Q: The target is a cytidine and deoxycytidylate deaminase domain containing protein: MCQQHISAFVYDKRGRLLSSGQNSYIKTHPLQARIAAEVGEPHKVFLHAEVAALVKCDWDKAHRILVTRYNKQGKPLLAKPCKVCHQIIGMTNIKIVEHT

The starting binder is an antibody Fv: VH: EVQLVQSGAEVKKPGASVKVSCKASGYTFTDDVIHWVRQAPGQGLEWMGRIDPDDGETNYAQKFQGRVTMTRDTSISTAYMELSRLRSDDTAVYYCARSPLDYWGQGTLVTVSS VL: QSVLTQPPSVSEAPRQRVTISCSGSSSYMDISVVHWYQQLPGKAPKLLIYYNDQRAAGVSDRFSGSKSGTSASLAISGLQSEDEADYYCAASHIGSPGFVFGGGTKLTVL

In silico complex, binder last:
């Protein structure tokens, strides 16, 4: 069984792409770890796609985030942001959260 | 060419209010947040707050909460910062800057003296 | 608010290289990005470096930025007399709508 690949894309109010990111089963991030502990899931320290995208973008401009996951055949799979990413998105001015 | 042009210098007495304007050109005004930053004579930069011109949402530094009001008029692409109950230590140059502080206005000197 | 610490002044000879440091606590710096501004006397600040190491449009490649651990650095190579200015680091992070500025560093080219 292959690991899942989740991508996130952050857009401004005009629909311009500000950043993108992918999850990692190897990389961690201090923000990911801090928020995971705060939401009662301290084991979720590995980098999520949403965090990867958000830490690279201009937070004042961030307006919409799209989280995607597809199988090998190109069919969409569920990619709803978890409790950690939901809280991190809530710390931003993002108004629109979309996912497969 | 992005430009932020501010209103002219002001002299005020303690207890008064001042309202500084910042007119934007060269980009779509509602696309980017406007920040206000001040600098007292011989001192460093101090962030005061921001406004999103699209919906008028504001956030202020705790130090200025209750004394500062940031507004905008989208019909003339202009942001405003009003600081009330002025004290002598509010003497500073006041700047507007576009997020992420990439373009700055020329600055407005506000002098507060009795 | 004094989250970011810069040396008050640095000096170096023409054509040499200087670095200006900007440090803060690990709890703040780990989740922050750092920007650098040049302020010539009597002028508004000018963006040099954003998001730690990205050079702003039109800025000479003599300017570079980096961030490691609790510290960020602005490096200026090939120093010229017109580089004499005040330099500010600023930080922003995910949980805050604003910017925190360092105290500024006066660069003198001797």
């Amino acid at each position: 069984m292959c690991q899942q690949h989740i991508s996130a894309f952050v857009y401004d109010k005009r629909g311009r792409l500000l950043s993108s990111g992918q999850n990692s089963y190897i990389k961690t991030h201090p923000l990911q770890a801090r928020i995971a502990a705060e939401v009662g899931e301290p084991h979720k320290v590995f980098l999520h796609a949403e965090v990867a995208a958000l830490v690279k973008c201009d937070w004042d401009k961030a307006h919409r985030i799209l989280v995607t996951r597809y199988n090998k055949q190109g069919k969409p799979l569920l990619a709803k942001p978890c409790k950690v990413c939901h809280q991190i998105i809530g710390m931003t001015n993002i108004k629109i959260v979309e996912h497969t | 060419e992005v430009q932020l042009v501010q209103s002219g210098a002001e002299v005020k007495k303690p207890g008064a209010s001042v309202k500084v304007s910042c007119k934007a050109s060269g980009y779509t005004f509602t696309d980017d947040v406007i920040h206000w930053v001040r600098q007292a004579p011989g001192q460093g930069l101090e962030w005061m707050g921001r406004i999103d011109p699209d919906d008028g949402e504001t956030n202020y530094a705790q130090k200025f909460q209750g004394r500062v009001t940031m507004t905008r008029d989208t019909s003339i692409s202009t942001a405003y910062m009003e600081l009330s109950r002025l004290r002598s230590d509010d003497t500073a140059v006041y700047y507007c800057a576009r997020s992420p502080l990439d373009y700055w206005g020329q600055g407005t000197l506000v002098t507060v003296s009795s | 608010q004094s989250v970011l610490t810069q040396p008050p002044s640095v000096s170096e000879a023409p054509r040499q290289r200087v670095t200006i440091s900007c440090s803060g606590s690990s709890s703040y710096m780990d989740i922050s990005v750092v920007h650098w501004y040049q302020q010539l006397p009597g002028k508004a600040p000018k963006l040099l470096i954003y998001y730690n190491d990205q050079r702003a449009a039109g800025v000479s490649d003599r300017f570079s930025g980096s961030k490691s651990g609790t510290s960020a650095s602005l490096a200026i190579s090939g120093l010229q007399s017109e580089d004499e200015a005040d330099y500010y680091c600023a930080a922003s992070h995910i949980g805050s709508p604003g910017f925190v500025f360092g105290g500024g560093t006066k660069l003198t080219v001797l």

Where do they meet?

A: VH faces the target's charged loop residues, including K13, R14, R16, D58, D60 and K61. VL faces helical residues such as L31 and R34, along with loop residues C57 and W59. Numbering is sequential along each chain, and binder residues are marked VH or VL. All structures here are modeled, so every binding effect is a prediction.

Q: In the first trial, would VL I31Y leave binding unaffected?

A: No, predicted binding drops. This CDR-L1 isoleucine packs against target L31, while the tyrosine variant yields no reliable pose. The ring may be too bulky here.

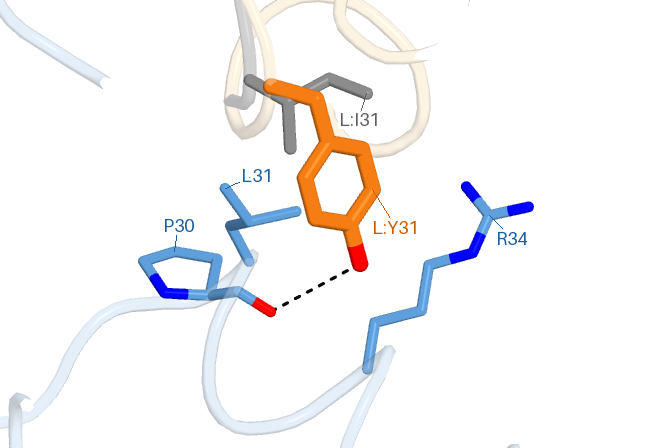
VL I31Y near target P30, L31 and R34, with the old side chain gray, the new one orange and target residues blue. Each close-up shows one of several predicted models, with close polar atoms joined by dashes; the text follows the consensus of the predictions, so the two can differ.

Q: Suppose VL I94L is introduced. What happens?

A: Binding is expected to weaken. In CDR-L3, the isoleucine rests against target L31, W59 and T92. With leucine the complex cannot be modeled confidently, hinting that shape matters as well as hydrophobicity.

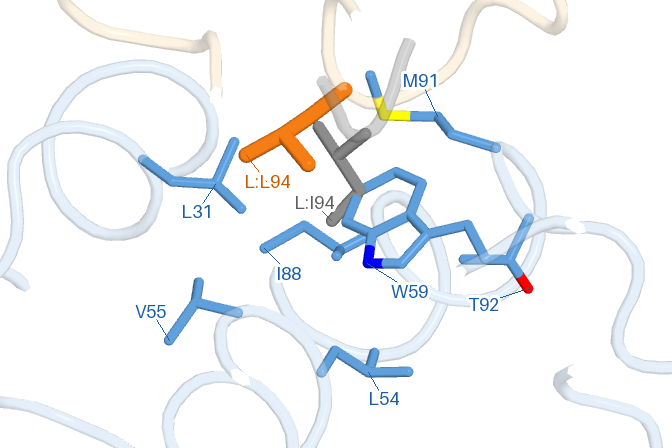
VL I94L among target L31, W59, I88, M91 and T92.

Q: Does VH D52H outperform the parent sequence?

A: No, it is predicted to underperform. The CDR-H2 aspartate forms a salt bridge with target K13. Histidine gives no dependable pose, plausibly because that charge pairing is gone.

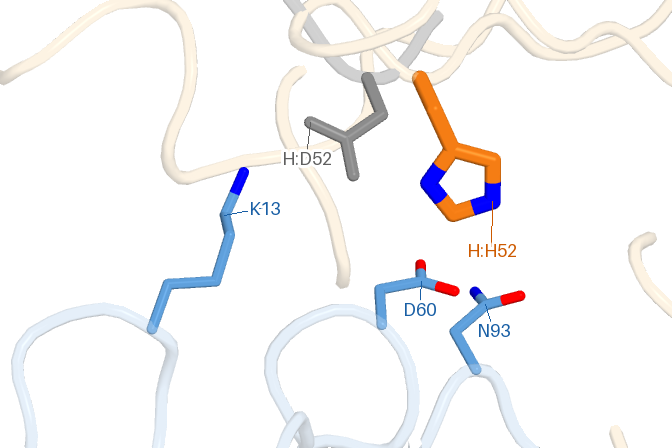
VH D52H with target K13, D60 and N93.

Q: Does VH T30A reduce affinity?

A: No, predicted affinity holds steady. The CDR-H1 threonine only grazes target K13, and alanine hydrogen-bonds to it through the backbone. VH T28 loses its bond to target R14, while VL I94 gains contact with target L54. The starting design remains the parent sequence.

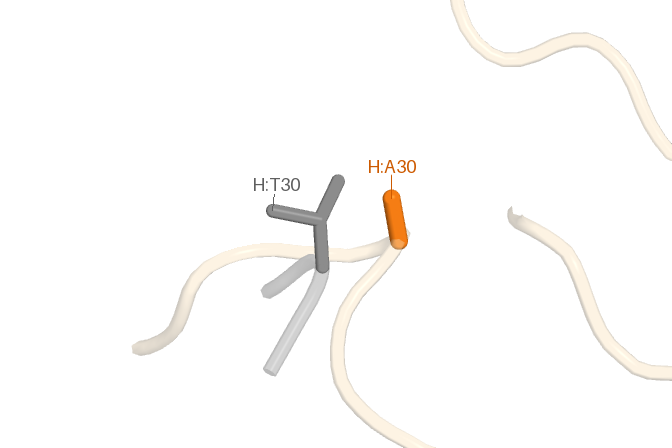
VH T30A, with no target residue close enough to draw.

Q: Would VL V33Q make this a poorer binder?

A: No, a better one in the prediction, and the swap is kept. Valine in CDR-L1 scarcely reaches target V55. Glutamine hydrogen-bonds to the backbone of target V55 and C57 and packs against W59, so its length and amide probably explain the gain. VL D30 also gains a salt bridge to target R34, though some VH contacts fade.

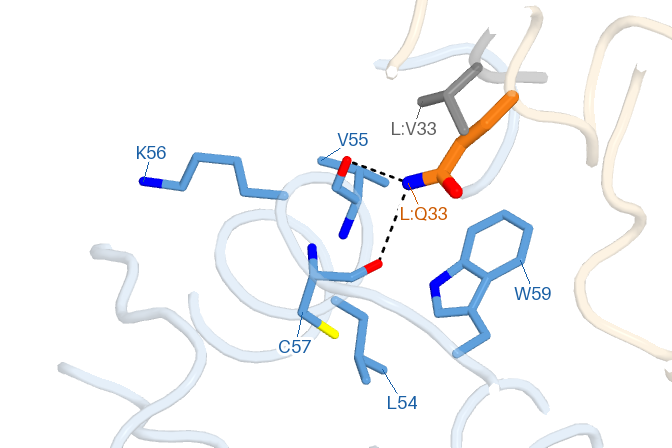
VL V33Q beside target V55, C57 and W59.

Q: Would VL D30Q leave binding unchanged?

A: No, predicted binding falls sharply. This CDR-L1 aspartate packs against target P30 and R34, forms a salt bridge with R34, and shares a backbone hydrogen bond with target L31. Neutral glutamine cannot keep the salt bridge, and no convincing pose emerges.

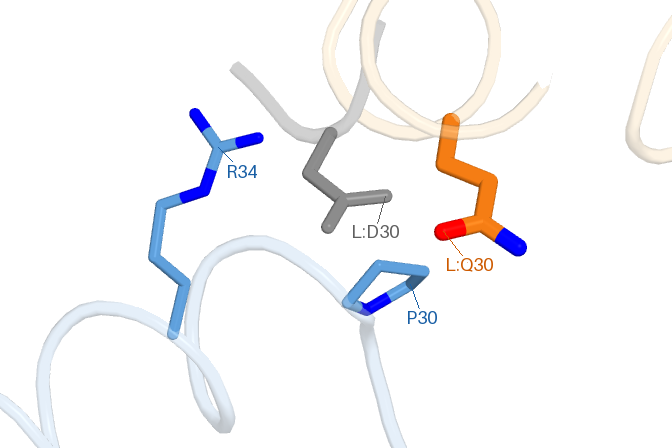
VL D30Q beside target P30 and R34.

Q: What happens if VL I31L is introduced?

A: Predicted binding improves greatly, and the swap joins the parent sequence. Isoleucine packs only against target L31, whereas leucine also reaches R34 and I35. VL S26 gains a hydrogen bond to target R34 too. Given the tyrosine result, this surface seems to suit a medium aliphatic side chain that branches farther from the backbone.

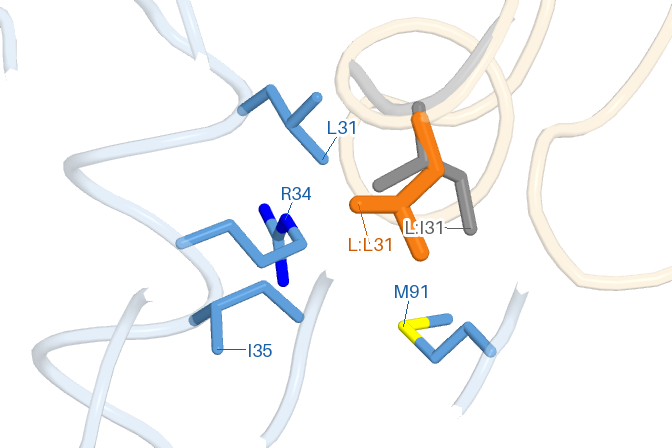
VL I31L with target L31, R34, I35 and M91.

Q: Does VL D30E beat the parent sequence?

A: No, its computed binding is weaker. Glutamate keeps the salt bridge to target R34 but loses the packing against P30, and VL S26 loses its bond to R34. Together with the glutamine result, this suggests that both charge and short length matter.

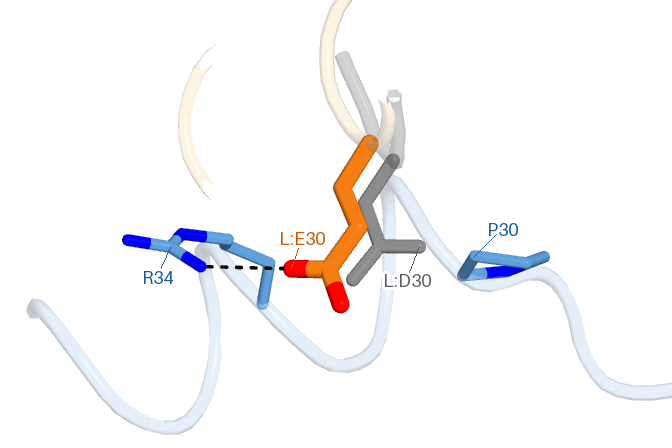
VL D30E beside target P30 and R34.

Q: Does VH D32Y lower affinity?

A: No, modeled affinity is steady. The CDR-H1 aspartate forms a salt bridge with target K61, while tyrosine only brushes R16 and K61. New backbone hydrogen bonds, from VH T30 to target K61 and VH D31 to target R16, may compensate. The swap is not kept.

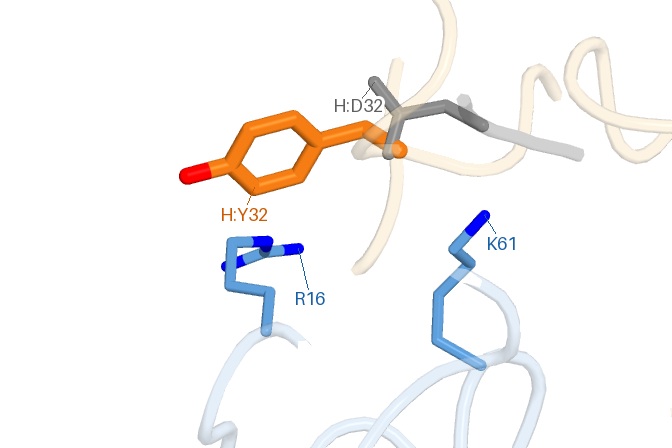
VH D32Y near target R16 and K61.

Q: With VL I94P, is the binder poorer?

A: Yes, far poorer by prediction. Isoleucine now packs against target L31, W59, M91 and T92, and proline leaves no trustworthy pose. It may fill that space badly or distort the loop.

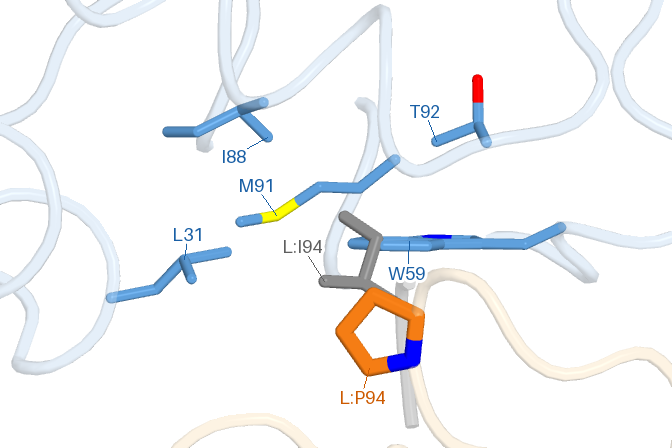
VL I94P among target L31, W59, I88, M91 and T92.

Q: Is binding unaffected by VL N52D?

A: No, predicted binding rises, and the swap is carried forward. Neither residue at this CDR-L2 position touches the target consistently. VH S99 even loses contact with target D60, and VL L31 with target L31, so the contacts do not explain the gain.

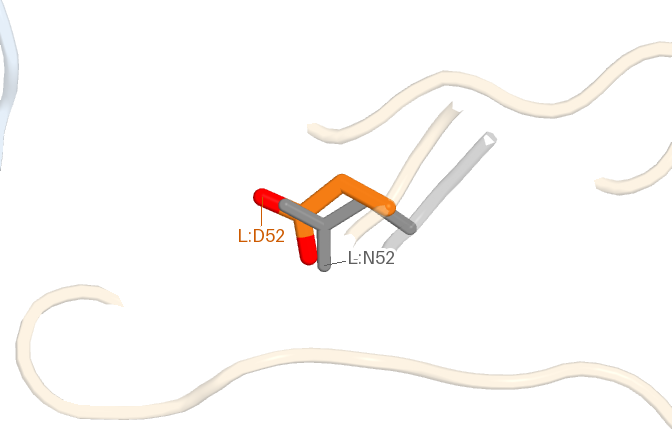
VL N52D, with no target residue close enough to draw.

Q: Suppose VH S99R is introduced. How does binding respond?

A: Little change is predicted, so serine stays. This CDR-H3 serine hydrogen-bonds to target D58, while arginine packs against D58 and D60 and forms salt bridges with both. The cost of stripping water from those charges may offset the pairing.

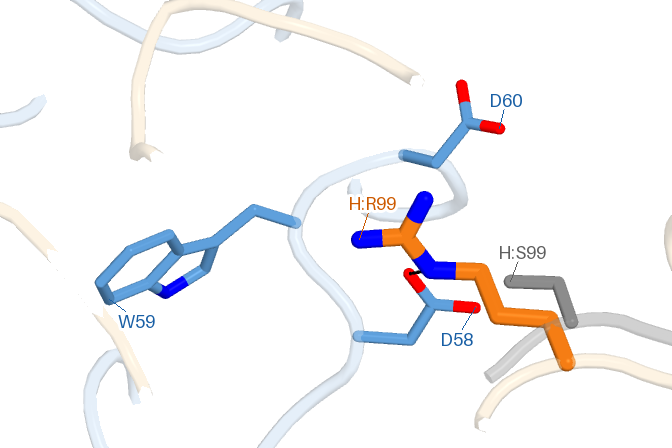
VH S99R with target D58, W59 and D60.

Q: Does VL I94F outperform the parent sequence?

A: No, it is predicted to do far worse. Phenylalanine keeps isoleucine's contacts with target W59, M91 and T92 and adds L31 and I88. Touching more does not ensure a better fit: with leucine and proline also losing, this pocket appears selective for isoleucine's shape.

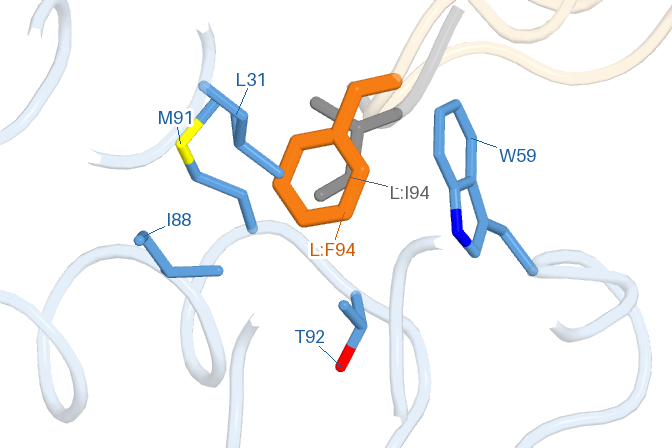
VL I94F among target L31, W59, I88, M91 and T92.

Q: Does VH D55N reduce affinity?

A: No, computed affinity stays level. Asparagine gives up this CDR-H2 aspartate's salt bridge to target K13 and makes no lasting contact. Neighboring VH D54 takes up a bridge to K13, which may cover the loss. The swap is not adopted.

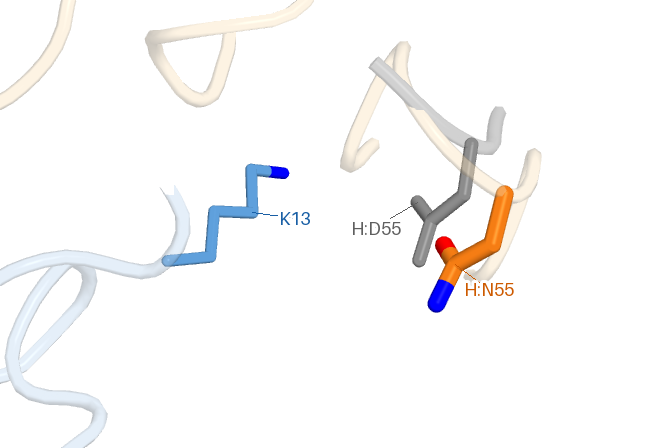
VH D55N near target K13.

Q: Would VL H93M make a poorer binder?

A: No, it is predicted to be about as good, and histidine stays. Both side chains in CDR-L3 only skim target W59. VL G95 gains a backbone hydrogen bond with target M91, without evident benefit.

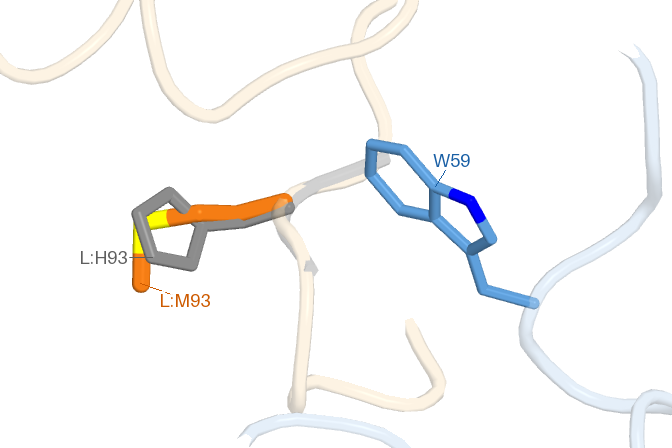
VL H93M near target W59.

Q: Would VH D54Q leave binding unaffected?

A: Yes, essentially, in the prediction, and the parent sequence stands. The aspartate's salt bridge to target R14 gives way to glutamine packing against K13 and R14. VH E57 gains a bridge to K13, so this acid-rich CDR-H2 seems to have spare partners.

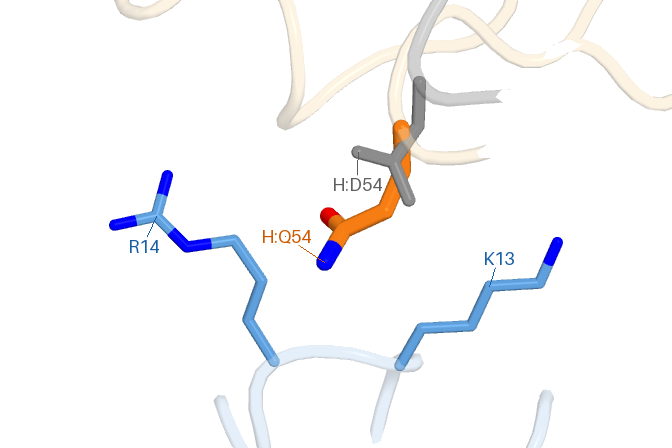
VH D54Q beside target K13 and R14.

Q: What happens with VH T30Q?

A: Hardly any change is expected, so threonine stays. It now hydrogen-bonds to target R14, which glutamine only brushes. As with alanine, the side chain here seems to matter little.

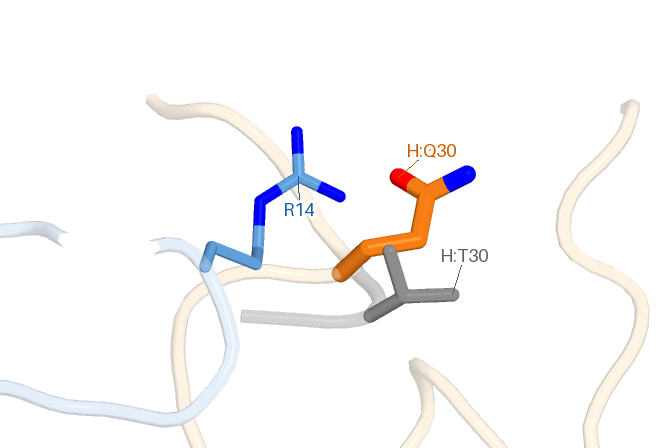
VH T30Q near target R14.

Q: Does VL S92V do better than the parent sequence?

A: No, they are predicted to perform alike, and serine stays. Both make only glancing contact with target W59 from CDR-L3, so the added hydrophobicity probably has little to pack against.

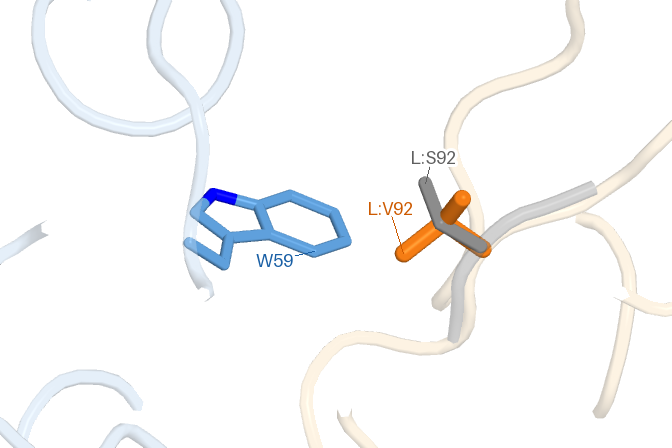
VL S92V near target W59.

Q: Which design is best overall?

A: The one carrying VL I31L+V33Q+N52D: VH: EVQLVQSGAEVKKPGASVKVSCKASGYTFTDDVIHWVRQAPGQGLEWMGRIDPDDGETNYAQKFQGRVTMTRDTSISTAYMELSRLRSDDTAVYYCARSPLDYWGQGTLVTVSS VL: QSVLTQPPSVSEAPRQRVTISCSGSSSYMDLSQVHWYQQLPGKAPKLLIYYDDQRAAGVSDRFSGSKSGTSASLAISGLQSEDEADYYCAASHIGSPGFVFGGGTKLTVL

Its predicted binding is far better than the start's, with moderate confidence in the modeled interface.

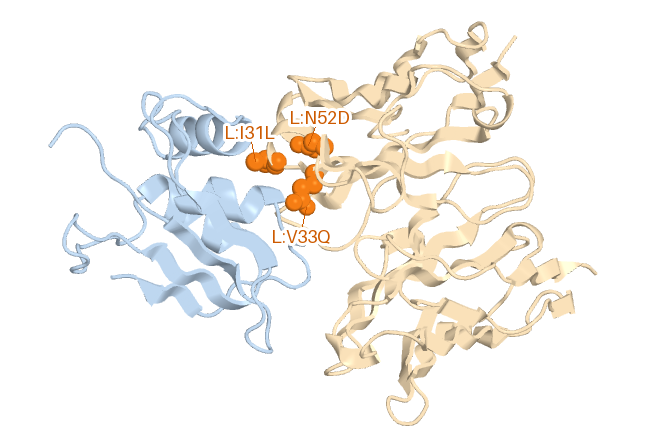
The whole final complex, with the target pale blue, the binder pale orange and side chains that differ from the start as orange spheres.

Q: What does this target want from a binder?

A: The predictions favor closely fitted VL side chains: leucine at 31 against target R34, I35 and M91, and isoleucine at 94 against target W59, M91 and T92. They favor a short acid at VL 30 for target R34, and glutamine at VL 33 to reach the backbone of target V55 and C57. Aspartate at VL 52 is also preferred, for unclear reasons.

On VH, the predictions favor keeping D52 paired with target K13. Other acids face the target's basic loops too, but VH 32, 54 and 55 each tolerate the neutral swap tried. Swaps at VH 30 and 99 and VL 92 and 93 bring no predicted gain.

They argue against aromatic rings at VL 31 or 94, leucine or proline at VL 94, lengthening or neutralizing VL D30, and histidine at VH 52.